Target, fluoroacetyl-CoA-specific thioesterase-like domain-containing protein: MAPGLKGQKQTLVCEHNVAGHVGKFSTPSMIQLMEQASSIGVADQLEEGQVSVGIEVNIRHLAAADIGATIVAHAELVEVDRNRLTFNVVAYDADKKIGEGTHKRAIITPRG

Starting nanobody binder, numbered sequentially along its chain: EVQLLESGGGEVQPGGSLRLSCAASGFTVSNSILSWYRQAPGKQREWVSTITDDEIKRYAESVKGRFTISRDNAKNTLYLQMSSLRAEDTAVYYCAKLNSSGGVLSPDESYYWGQGTLVTVKP

The two are predicted to dock like this:
């Protein structure tokens, strides 16, 4: 596992992922999309039986996005410290950055 | 109390299909990291598949393309759809839930295990 791995994930803004009655893409949904992009970016490099779990989010939500927009989150692995992974994450509505920050995950090998 | 109950095992011919079920209680499958493992007689338990709480699905190379992990949140049940079964798939299959009560930062996270269901693929 080495820095430079990338992942992405997209979602359509719809009634199920907007903030309450205001109808804009919600902060929790953006964070979830960034986490998913991060998880995807390292999934193929996990050994058999390993999983990654989220342990930290440090995110700014910079702009609104309307129902009907397609949001793409990008994650890049930038640091590997033993079993801890640090990602730079960003989310876009087309060419407009709507969020950015860092996300940390831990690799675990569960035992019985 | 966390409980896992596997079912759906049985005897099947090579090339056949089975769907295993794992009924869960004491936790919600949608928020969990869940796995299937199997153990053939005289062998060590081996990982088969995992589904994460964020819907990433992973498979052992030996079953990739033949097995599909899924869950039904309304029924609180984990599934393993097995197809193109081979003699080497004969084993007791266990579902497992990641125990996160020990903290996600611990490298010693363990599973809660079900009792297992036997799959026999006849020669």
């Amino acid at each position: 596992m080495a820095p430079g791995l990338k992942g992405q994930k997209q979602t359509l803004v719809c009634e199920h992922n907007v903030a309450g009655h205001v109808g804009k893409f919600s902060t929790p949904s953006m964070i979830q999309l960034m986490e998913q992009a991060s998880s995807i970016g390292v999934a193929d490099q996990l050994e058999e039986g390993q999983v990654s779990v989220g342990i930290e989010v440090n995110i700014r939500h910079l702009a609104a996005a309307d129902i009907g927009a397609t949001i793409v989150a990008h994650a890049e692995l930038v640091e590997v410290d033993r079993n801890r992974l640090t990602f730079n994450v960003v989310a876009y509505d087309a060419d407009k950055k709507i969020g950015e920050g860092t996300h940390k995950r831990a690799i675990i090998t569960p035992r019985g | 109390e966390v409980q896992l109950l596997e079912s759906g095992g049985g005897e099947v011919q090579p090339g056949g299909s089975l769907r295993l079920s794992c009924a869960a209680s004491g936790f919600t499958v949608s928020n969990s990291i869940l796995s299937w493992y199997r153990q053939a007689p005289g062998k060590q338990r081996e990982w088969v598949s995992t589904i994460t709480d964020d819907e990433i699905k992973r498979y052992a190379e030996s079953v990739k393309g033949r097995f599909t992990i899924s869950r039904d949140n309304a029924k609180n049940t984990l599934y393993l759809q097995m197809s193109s079964l081979r003699a080497e798939d004969t084993a007791v299959y266990y579902c497992a839930k990641l125990n996160s009560s020990g903290g996600v930062l611990s490298p010693d996270e363990s599973y809660y295990w079900g009792q297992g269901t036997l799959v026999t693929v006849k020669p």

All structures and binding outcomes here are predictions from modeled target–binder complexes, not measurements.

## Design 1: Arg58Ser + Leu98Ile

The binder's Arg58, in CDR2, hydrogen-bonds to the target backbone at Ala43, Leu46, Glu47 and Gln50. Its Leu98, in CDR3, rests against target Ile108 and Pro110. Would Arg58Ser + Leu98Ile be preferred over the parent sequence?

Prediction: No, the parent binds far better and is retained. The variant has no reliable placement on the target. Serine is probably too short to replace arginine's bonds, though Ile98 may also contribute.

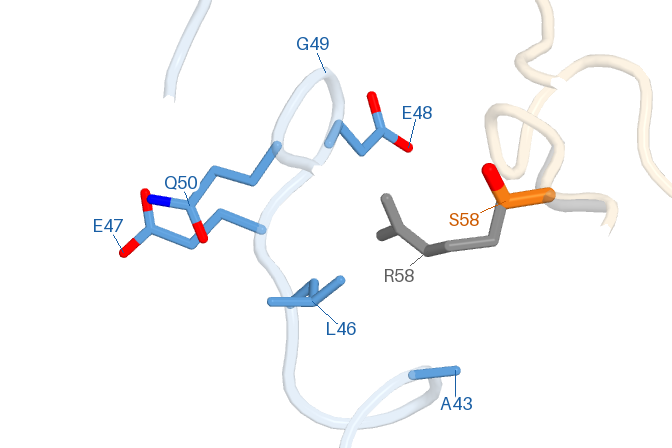
Arg58Ser overlaid on the parent's pose near target Ala43 and Leu46 to Gln50, with the old side chain gray, the new orange and the target blue. These views use one predicted model apiece and draw its polar contacts as dashes; the text counts only contacts that most of the models share.

## Design 2: Ser110Gly + Tyr111Phe

In CDR3, binder Ser110 grazes target Arg111, while binder Tyr111 lies against target Pro110 and shares a backbone hydrogen bond with Arg111. Does Ser110Gly + Tyr111Phe leave binding better or worse?

Prediction: Worse, so the parent stays. Phe111 still meets target Pro110 but loses the backbone bond. Glycine's flexibility may loosen the loop.

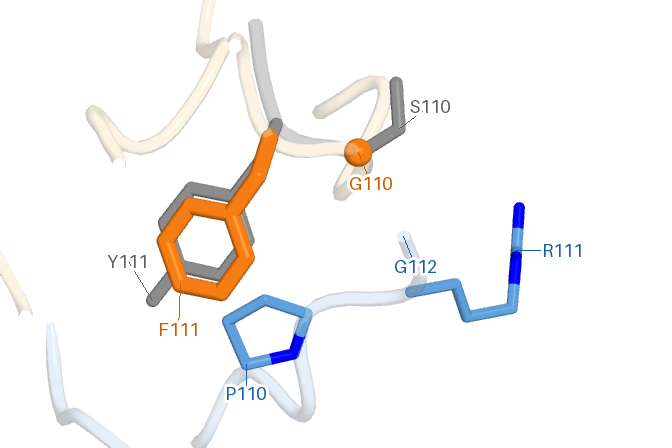
Ser110Gly + Tyr111Phe beside target Pro110, Arg111 and Gly112.

## Design 3: Ser110Gly + Tyr111Pro

The same binder pair, facing target Pro110 and Arg111, now receives glycine and proline. Could Ser110Gly + Tyr111Pro weaken the interaction?

Prediction: Yes, it likely does. Pro111 touches target Arg111 but has no backbone NH to donate, and may distort the loop. Binder Glu109 also loses its bond to Arg111, and binder Leu105 leaves target Ile55.

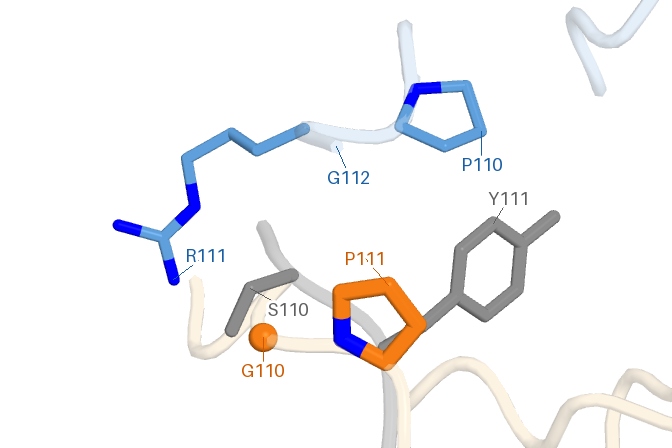
Ser110Gly + Tyr111Pro beside target Pro110, Arg111 and Gly112.

## Design 4: Asp54Tyr + Arg58Lys

In CDR2, binder Asp54 brushes target Glu35, Gln36, Ser39 and Arg105, while binder Arg58 grips the target backbone. Would dropping Asp54Tyr + Arg58Lys from the panel mean missing a better binder?

Prediction: No, drop it; binding declines. Tyr54 contacts target Gln32, Glu35 and Gln36, hydrogen-bonding to Glu35, but Lys58 bonds only to target Gln50. Positive charge alone seems unable to replace arginine's branched array of hydrogen-bond donors.

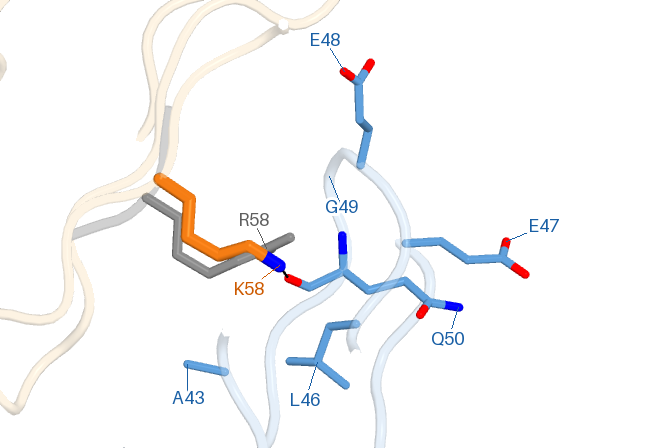
Arg58Lys near target Ala43 and Leu46 to Gln50.

## Design 5: Ile33Trp + Arg58Trp

Binder Ile33, in CDR1, sits against target Val51, and binder Arg58 holds the backbone around target Leu46. What consequence does Ile33Trp + Arg58Trp have for binding?

Prediction: Binding becomes much weaker, and no convincing complex forms. Tryptophan cannot reproduce arginine's bonding, and its bulk may crowd either site.

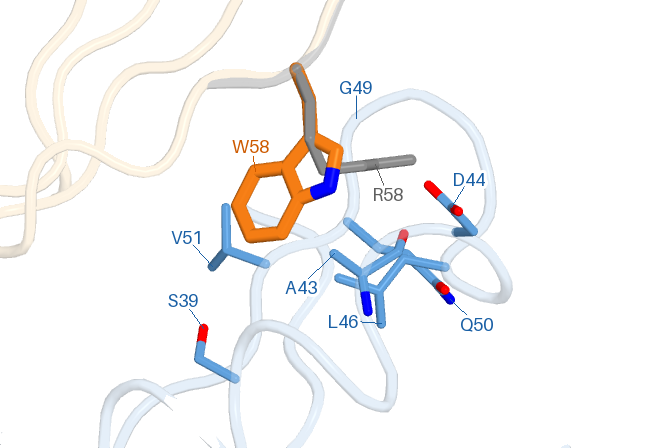
Arg58Trp overlaid on the parent's pose near target Ala43, Leu46, Gln50 and Val51.

## Design 6: Asp108Thr + Ser110Asp

Binder Asp108, in CDR3, forms a salt bridge with target Arg111, which binder Ser110 only skims. Does binding rise after Asp108Thr + Ser110Asp?

Prediction: No, it falls. Thr108 makes no lasting contact, and Asp110 hardly reaches Arg111. Moving the negative charge fails to restore the salt bridge, which plausibly explains the decline.

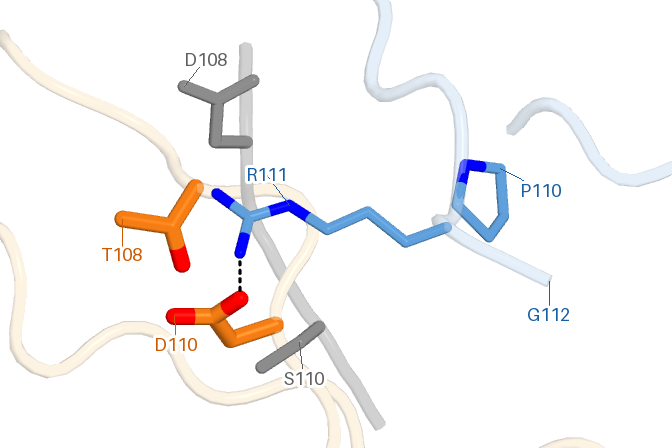
Asp108Thr + Ser110Asp beside target Pro110, Arg111 and Gly112.

## Design 7: Glu109Asp + Tyr111Pro

In CDR3, binder Glu109 leans on target Ile108 and binder Tyr111 on target Pro110, each bonding backbone to backbone with target Arg111. Would Glu109Asp + Tyr111Pro be preferred over the parent sequence?

Prediction: No, the parent binds better. Asp109 only grazes Arg111, and Pro111 touches it without a hydrogen bond. Proline may again bend the loop unfavorably, though its effect is not isolated.

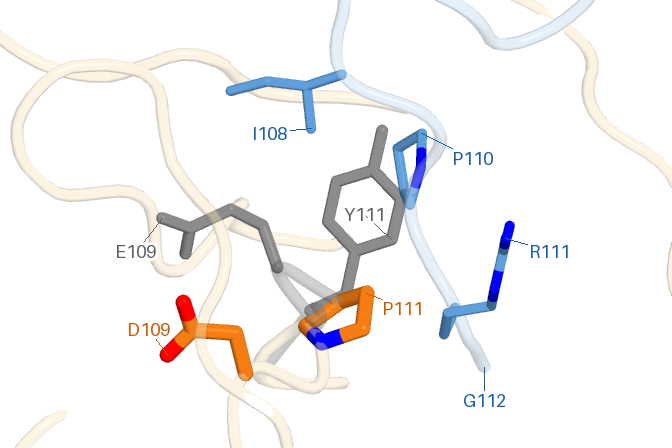
Glu109Asp + Tyr111Pro near target Ile108, Pro110 and Arg111.

## Design 8: Glu109Lys + Tyr111Met

The same binder positions, lying along target Ile108, Pro110 and Arg111, receive long, flexible side chains. Does Glu109Lys + Tyr111Met leave binding better or worse?

Prediction: Neither; binding looks about equal, and the parent stays. Met111 meets target Pro110, but Lys109 has no stable partner and the backbone bonds disappear. The contacts do not explain this tolerance.

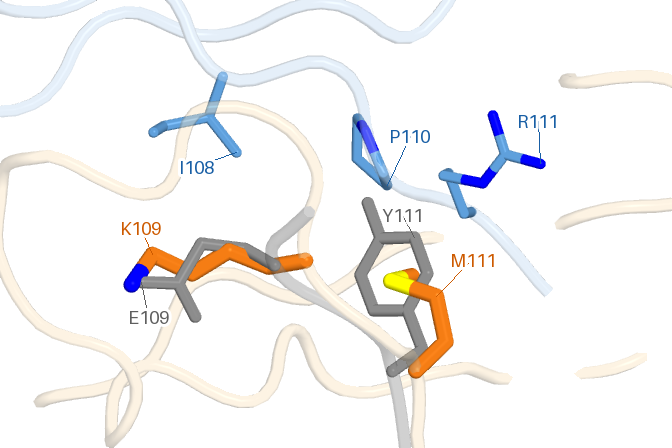
Glu109Lys + Tyr111Met near target Ile108, Pro110 and Arg111.

## Design 9: Leu105Val + Tyr111Ser

In CDR3, binder Leu105 touches target Ile55, and binder Tyr111 covers target Pro110. Could Leu105Val + Tyr111Ser weaken the interaction?

Prediction: Yes, likely by a wide margin. Val105 loses steady contact, Ser111 only brushes the target, and binder Glu109 lets go of target Ile108 and Arg111. Since Design 8 tolerates losing Leu105's contact, the small, polar serine is the likelier cause.

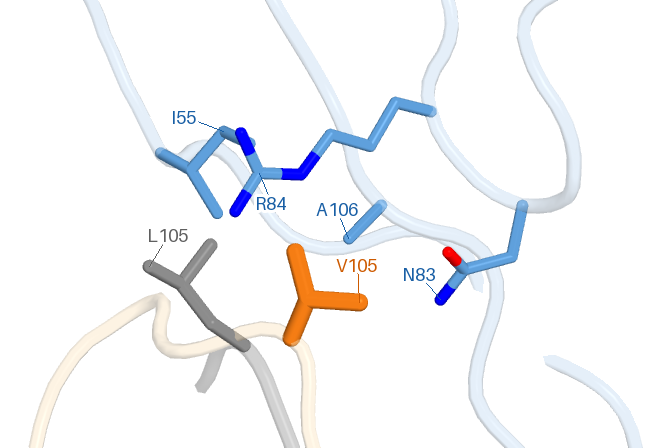
Leu105Val near target Ile55, Asn83, Arg84 and Ala106.

## Design 10: Glu109Lys + Ser110Gly

Binder Glu109 engages target Ile108 and the Arg111 backbone, while binder Ser110 sits at the contact's edge. Would leaving out Glu109Lys + Ser110Gly mean missing a better binder?

Prediction: No; binding declines sharply, with no dependable bound arrangement. Lys109 is tolerated alongside Met111, so suspicion falls on glycine or this particular pairing.

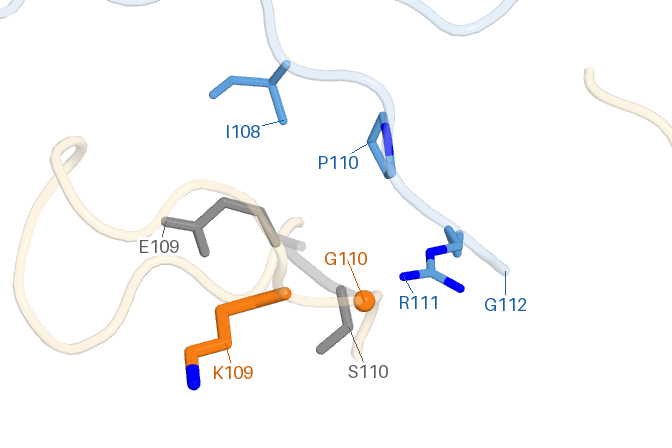
Glu109Lys + Ser110Gly near target Ile108, Pro110 and Arg111.

## Design 11: Arg58His + Tyr111Trp

Binder Arg58 bonds to the backbone around target Leu46, and binder Tyr111 rests on target Pro110. What does Arg58His + Tyr111Trp do to binding?

Prediction: Binding becomes far weaker, and the binder cannot be placed with confidence. Histidine probably lacks arginine's reach, while tryptophan's share is unknown.

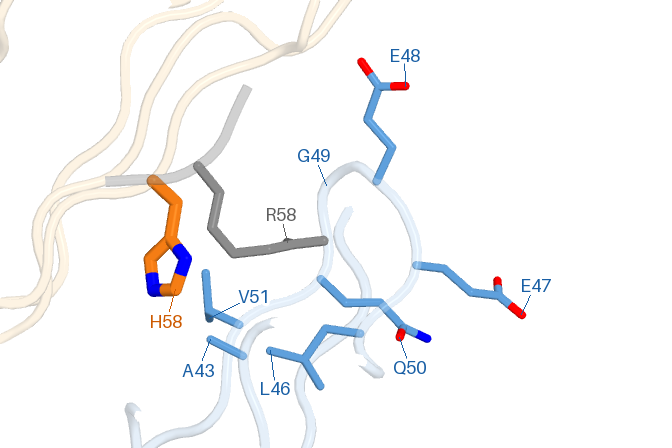
Arg58His near target Ala43 and Leu46 to Val51.

## Design 12: Ile33Val + Ser110Ala

Binder Ile33 contacts target Val51, and binder Ser110 lightly touches target Arg111. Does binding rise after Ile33Val + Ser110Ala?

Prediction: No, it stays flat, and the parent is kept. Val33 scarcely reaches Val51, while Ala110 settles against target Pro110. Gains and losses here and elsewhere may cancel.

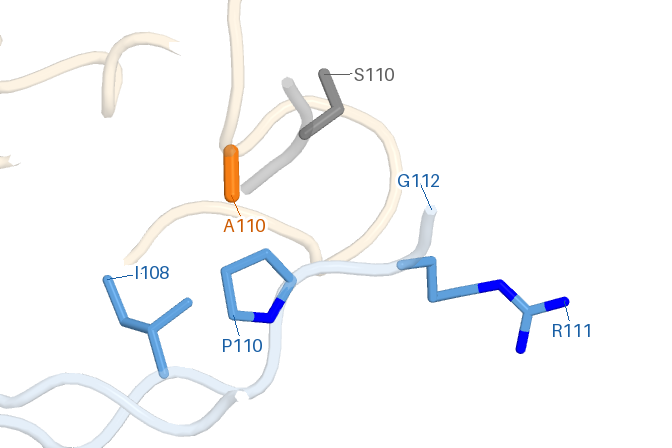
Ser110Ala near target Ile108, Pro110 and Arg111.

## Design 13: Val104Leu + Glu109Met

Binder Val104, in CDR3, lies on target Val53 and Ile55, and binder Glu109 meets target Ile108 and Arg111. Would Val104Leu + Glu109Met be preferred over the parent sequence?

Prediction: No; neither binds better, so the parent stays. Leu104 and Met109 preserve the old contacts. Glutamate's charge appears dispensable, as its hydrogen bond uses the backbone.

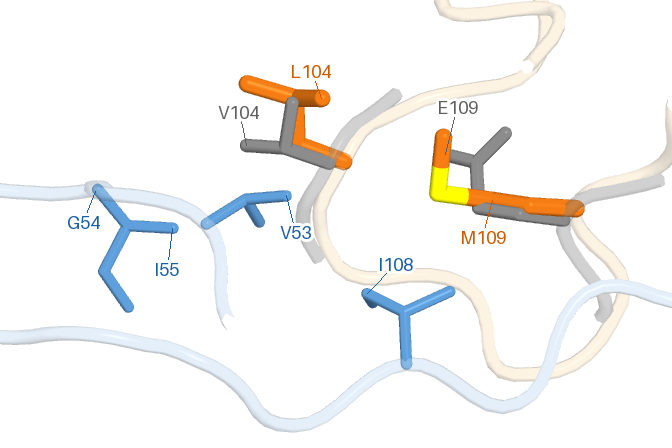
Val104Leu + Glu109Met near target Val53, Ile55 and Ile108.

## Design 14: Glu109Asn + Tyr111Leu

Binder Glu109 and Tyr111 touch target Ile108 and Pro110, respectively, and pair with the target's Arg111 backbone. Does Glu109Asn + Tyr111Leu leave binding better or worse?

Prediction: Better, and this becomes the parent sequence. Asn109 and Leu111 keep the same contacts, so these alone do not explain the gain. Leucine may fit the nonpolar proline ring more comfortably, but neither substitution is tested alone.

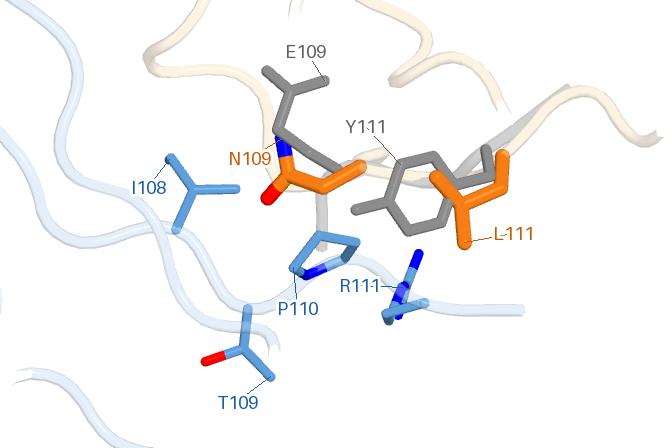
Glu109Asn + Tyr111Leu beside target Ile108 to Arg111.

## Design 15: Arg58Gly + Leu105Ile

In the new parent, binder Arg58 keeps its bonds to the target backbone, while binder Leu105 only grazes target Ile55 and Arg84. Could Arg58Gly + Leu105Ile weaken the interaction?

Prediction: Yes, probably severely. No well-defined complex emerges. Removing arginine's whole side chain is a likelier cause than reshaping the peripheral leucine.

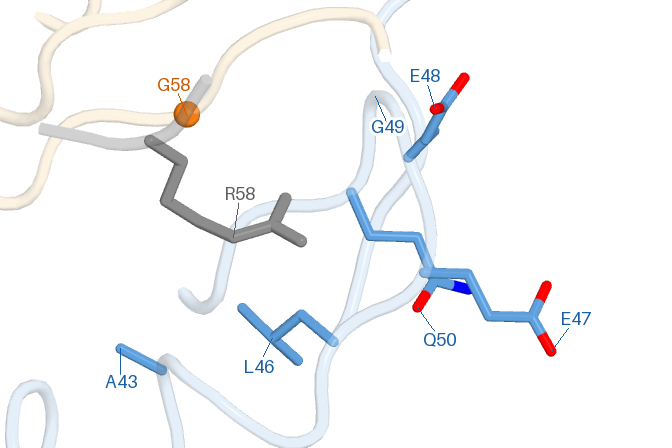
Arg58Gly near target Ala43 and Leu46 to Gln50.

## Design 16: Asp53Asn + Ser100Tyr

Neither binder Asp53, in CDR2, nor binder Ser100, in CDR3, touches the target consistently. Would dropping Asp53Asn + Ser100Tyr mean missing a better binder?

Prediction: Yes; it binds better, and both substitutions join the parent sequence. Tyr100 reaches target Val53, plausibly covering nonpolar surface with its ring. Asn53 still has no partner, though removing a negative charge could also help.

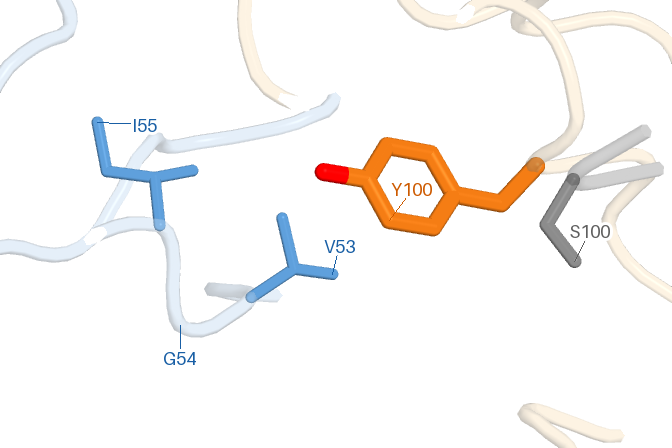
Ser100Tyr beside target Val53, Gly54 and Ile55.

## Design 17: Ile56Val + Pro107Leu

Binder Ile56, in CDR2, rests on the target helix at Ser39 and Ile40, while binder Pro107, in CDR3, has no lasting contact. What consequence does Ile56Val + Pro107Leu have?

Prediction: Binding becomes stronger, and both substitutions carry forward. Val56 keeps the helix contacts, and Leu107 brushes target Ile108. Binder Asn109 trades its Ile108 contact for a hydrogen bond to the target's Thr109 backbone. Replacing proline may let CDR3 adjust, but valine could contribute too.

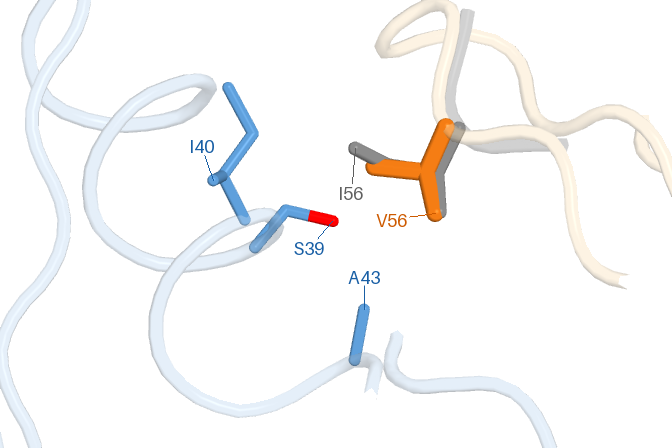
Ile56Val beside target Ser39, Ile40 and Ala43.

## Design 18: Leu34Met + Lys57Ile

Binder Leu34, in CDR1, and Lys57, in CDR2, have no regular contact with the target. Does binding rise after Leu34Met + Lys57Ile?

Prediction: No, it stays flat, and the parent is retained. Neither new side chain engages the target. A salt bridge appears between binder Glu55 and target Lys9 without evident benefit.

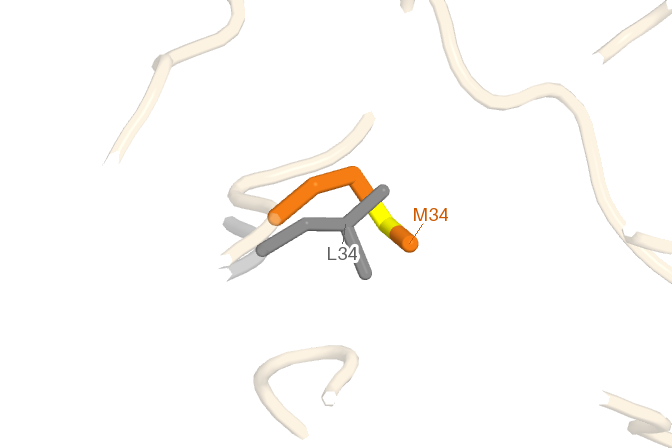
Leu34Met, with no target residue close enough to show.

## The resulting sequence

Design 17 is the best overall and is predicted to bind far better than the starting nanobody. It carries Asp53Asn + Ile56Val + Ser100Tyr + Pro107Leu + Glu109Asn + Tyr111Leu.

Its sequence: EVQLLESGGGEVQPGGSLRLSCAASGFTVSNSILSWYRQAPGKQREWVSTITNDEVKRYAESVKGRFTISRDNAKNTLYLQMSSLRAEDTAVYYCAKLNYSGGVLSLDNSLYWGQGTLVTVKP

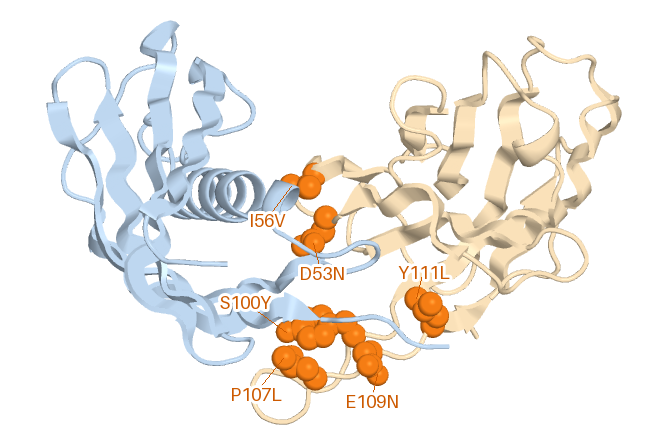
The whole final complex, with the target pale blue, the binder pale orange and side chains that differ from the start as orange spheres.

## What this target wants

The predictions favor arginine at binder position 58, donating hydrogen bonds to the target backbone at Ala43 and the following loop. Nearby, binder Val56 and Asp54 meet the helix, with Asp54 also forming a salt bridge to target Arg105. The binder's framework Trp47 and Glu61 contact target Glu48.

They also favor nonpolar packing: binder Ile33 on target Val51, and binder Tyr100, Val104 and Leu98 on target Val53, Ile55 and Ile108, respectively. Binder Asn109 and Leu111 follow the target backbone around Arg111. Position 109 accepts varied side chains, while 111 seems to suit a medium-sized hydrophobic one against target Pro110.

Because substitutions come in pairs, individual preferences remain inferences. With that caution, the predictions argue against replacing binder Arg58, moving the negative charge from binder position 108 to 110, or placing glycine at 110 or proline or serine at 111.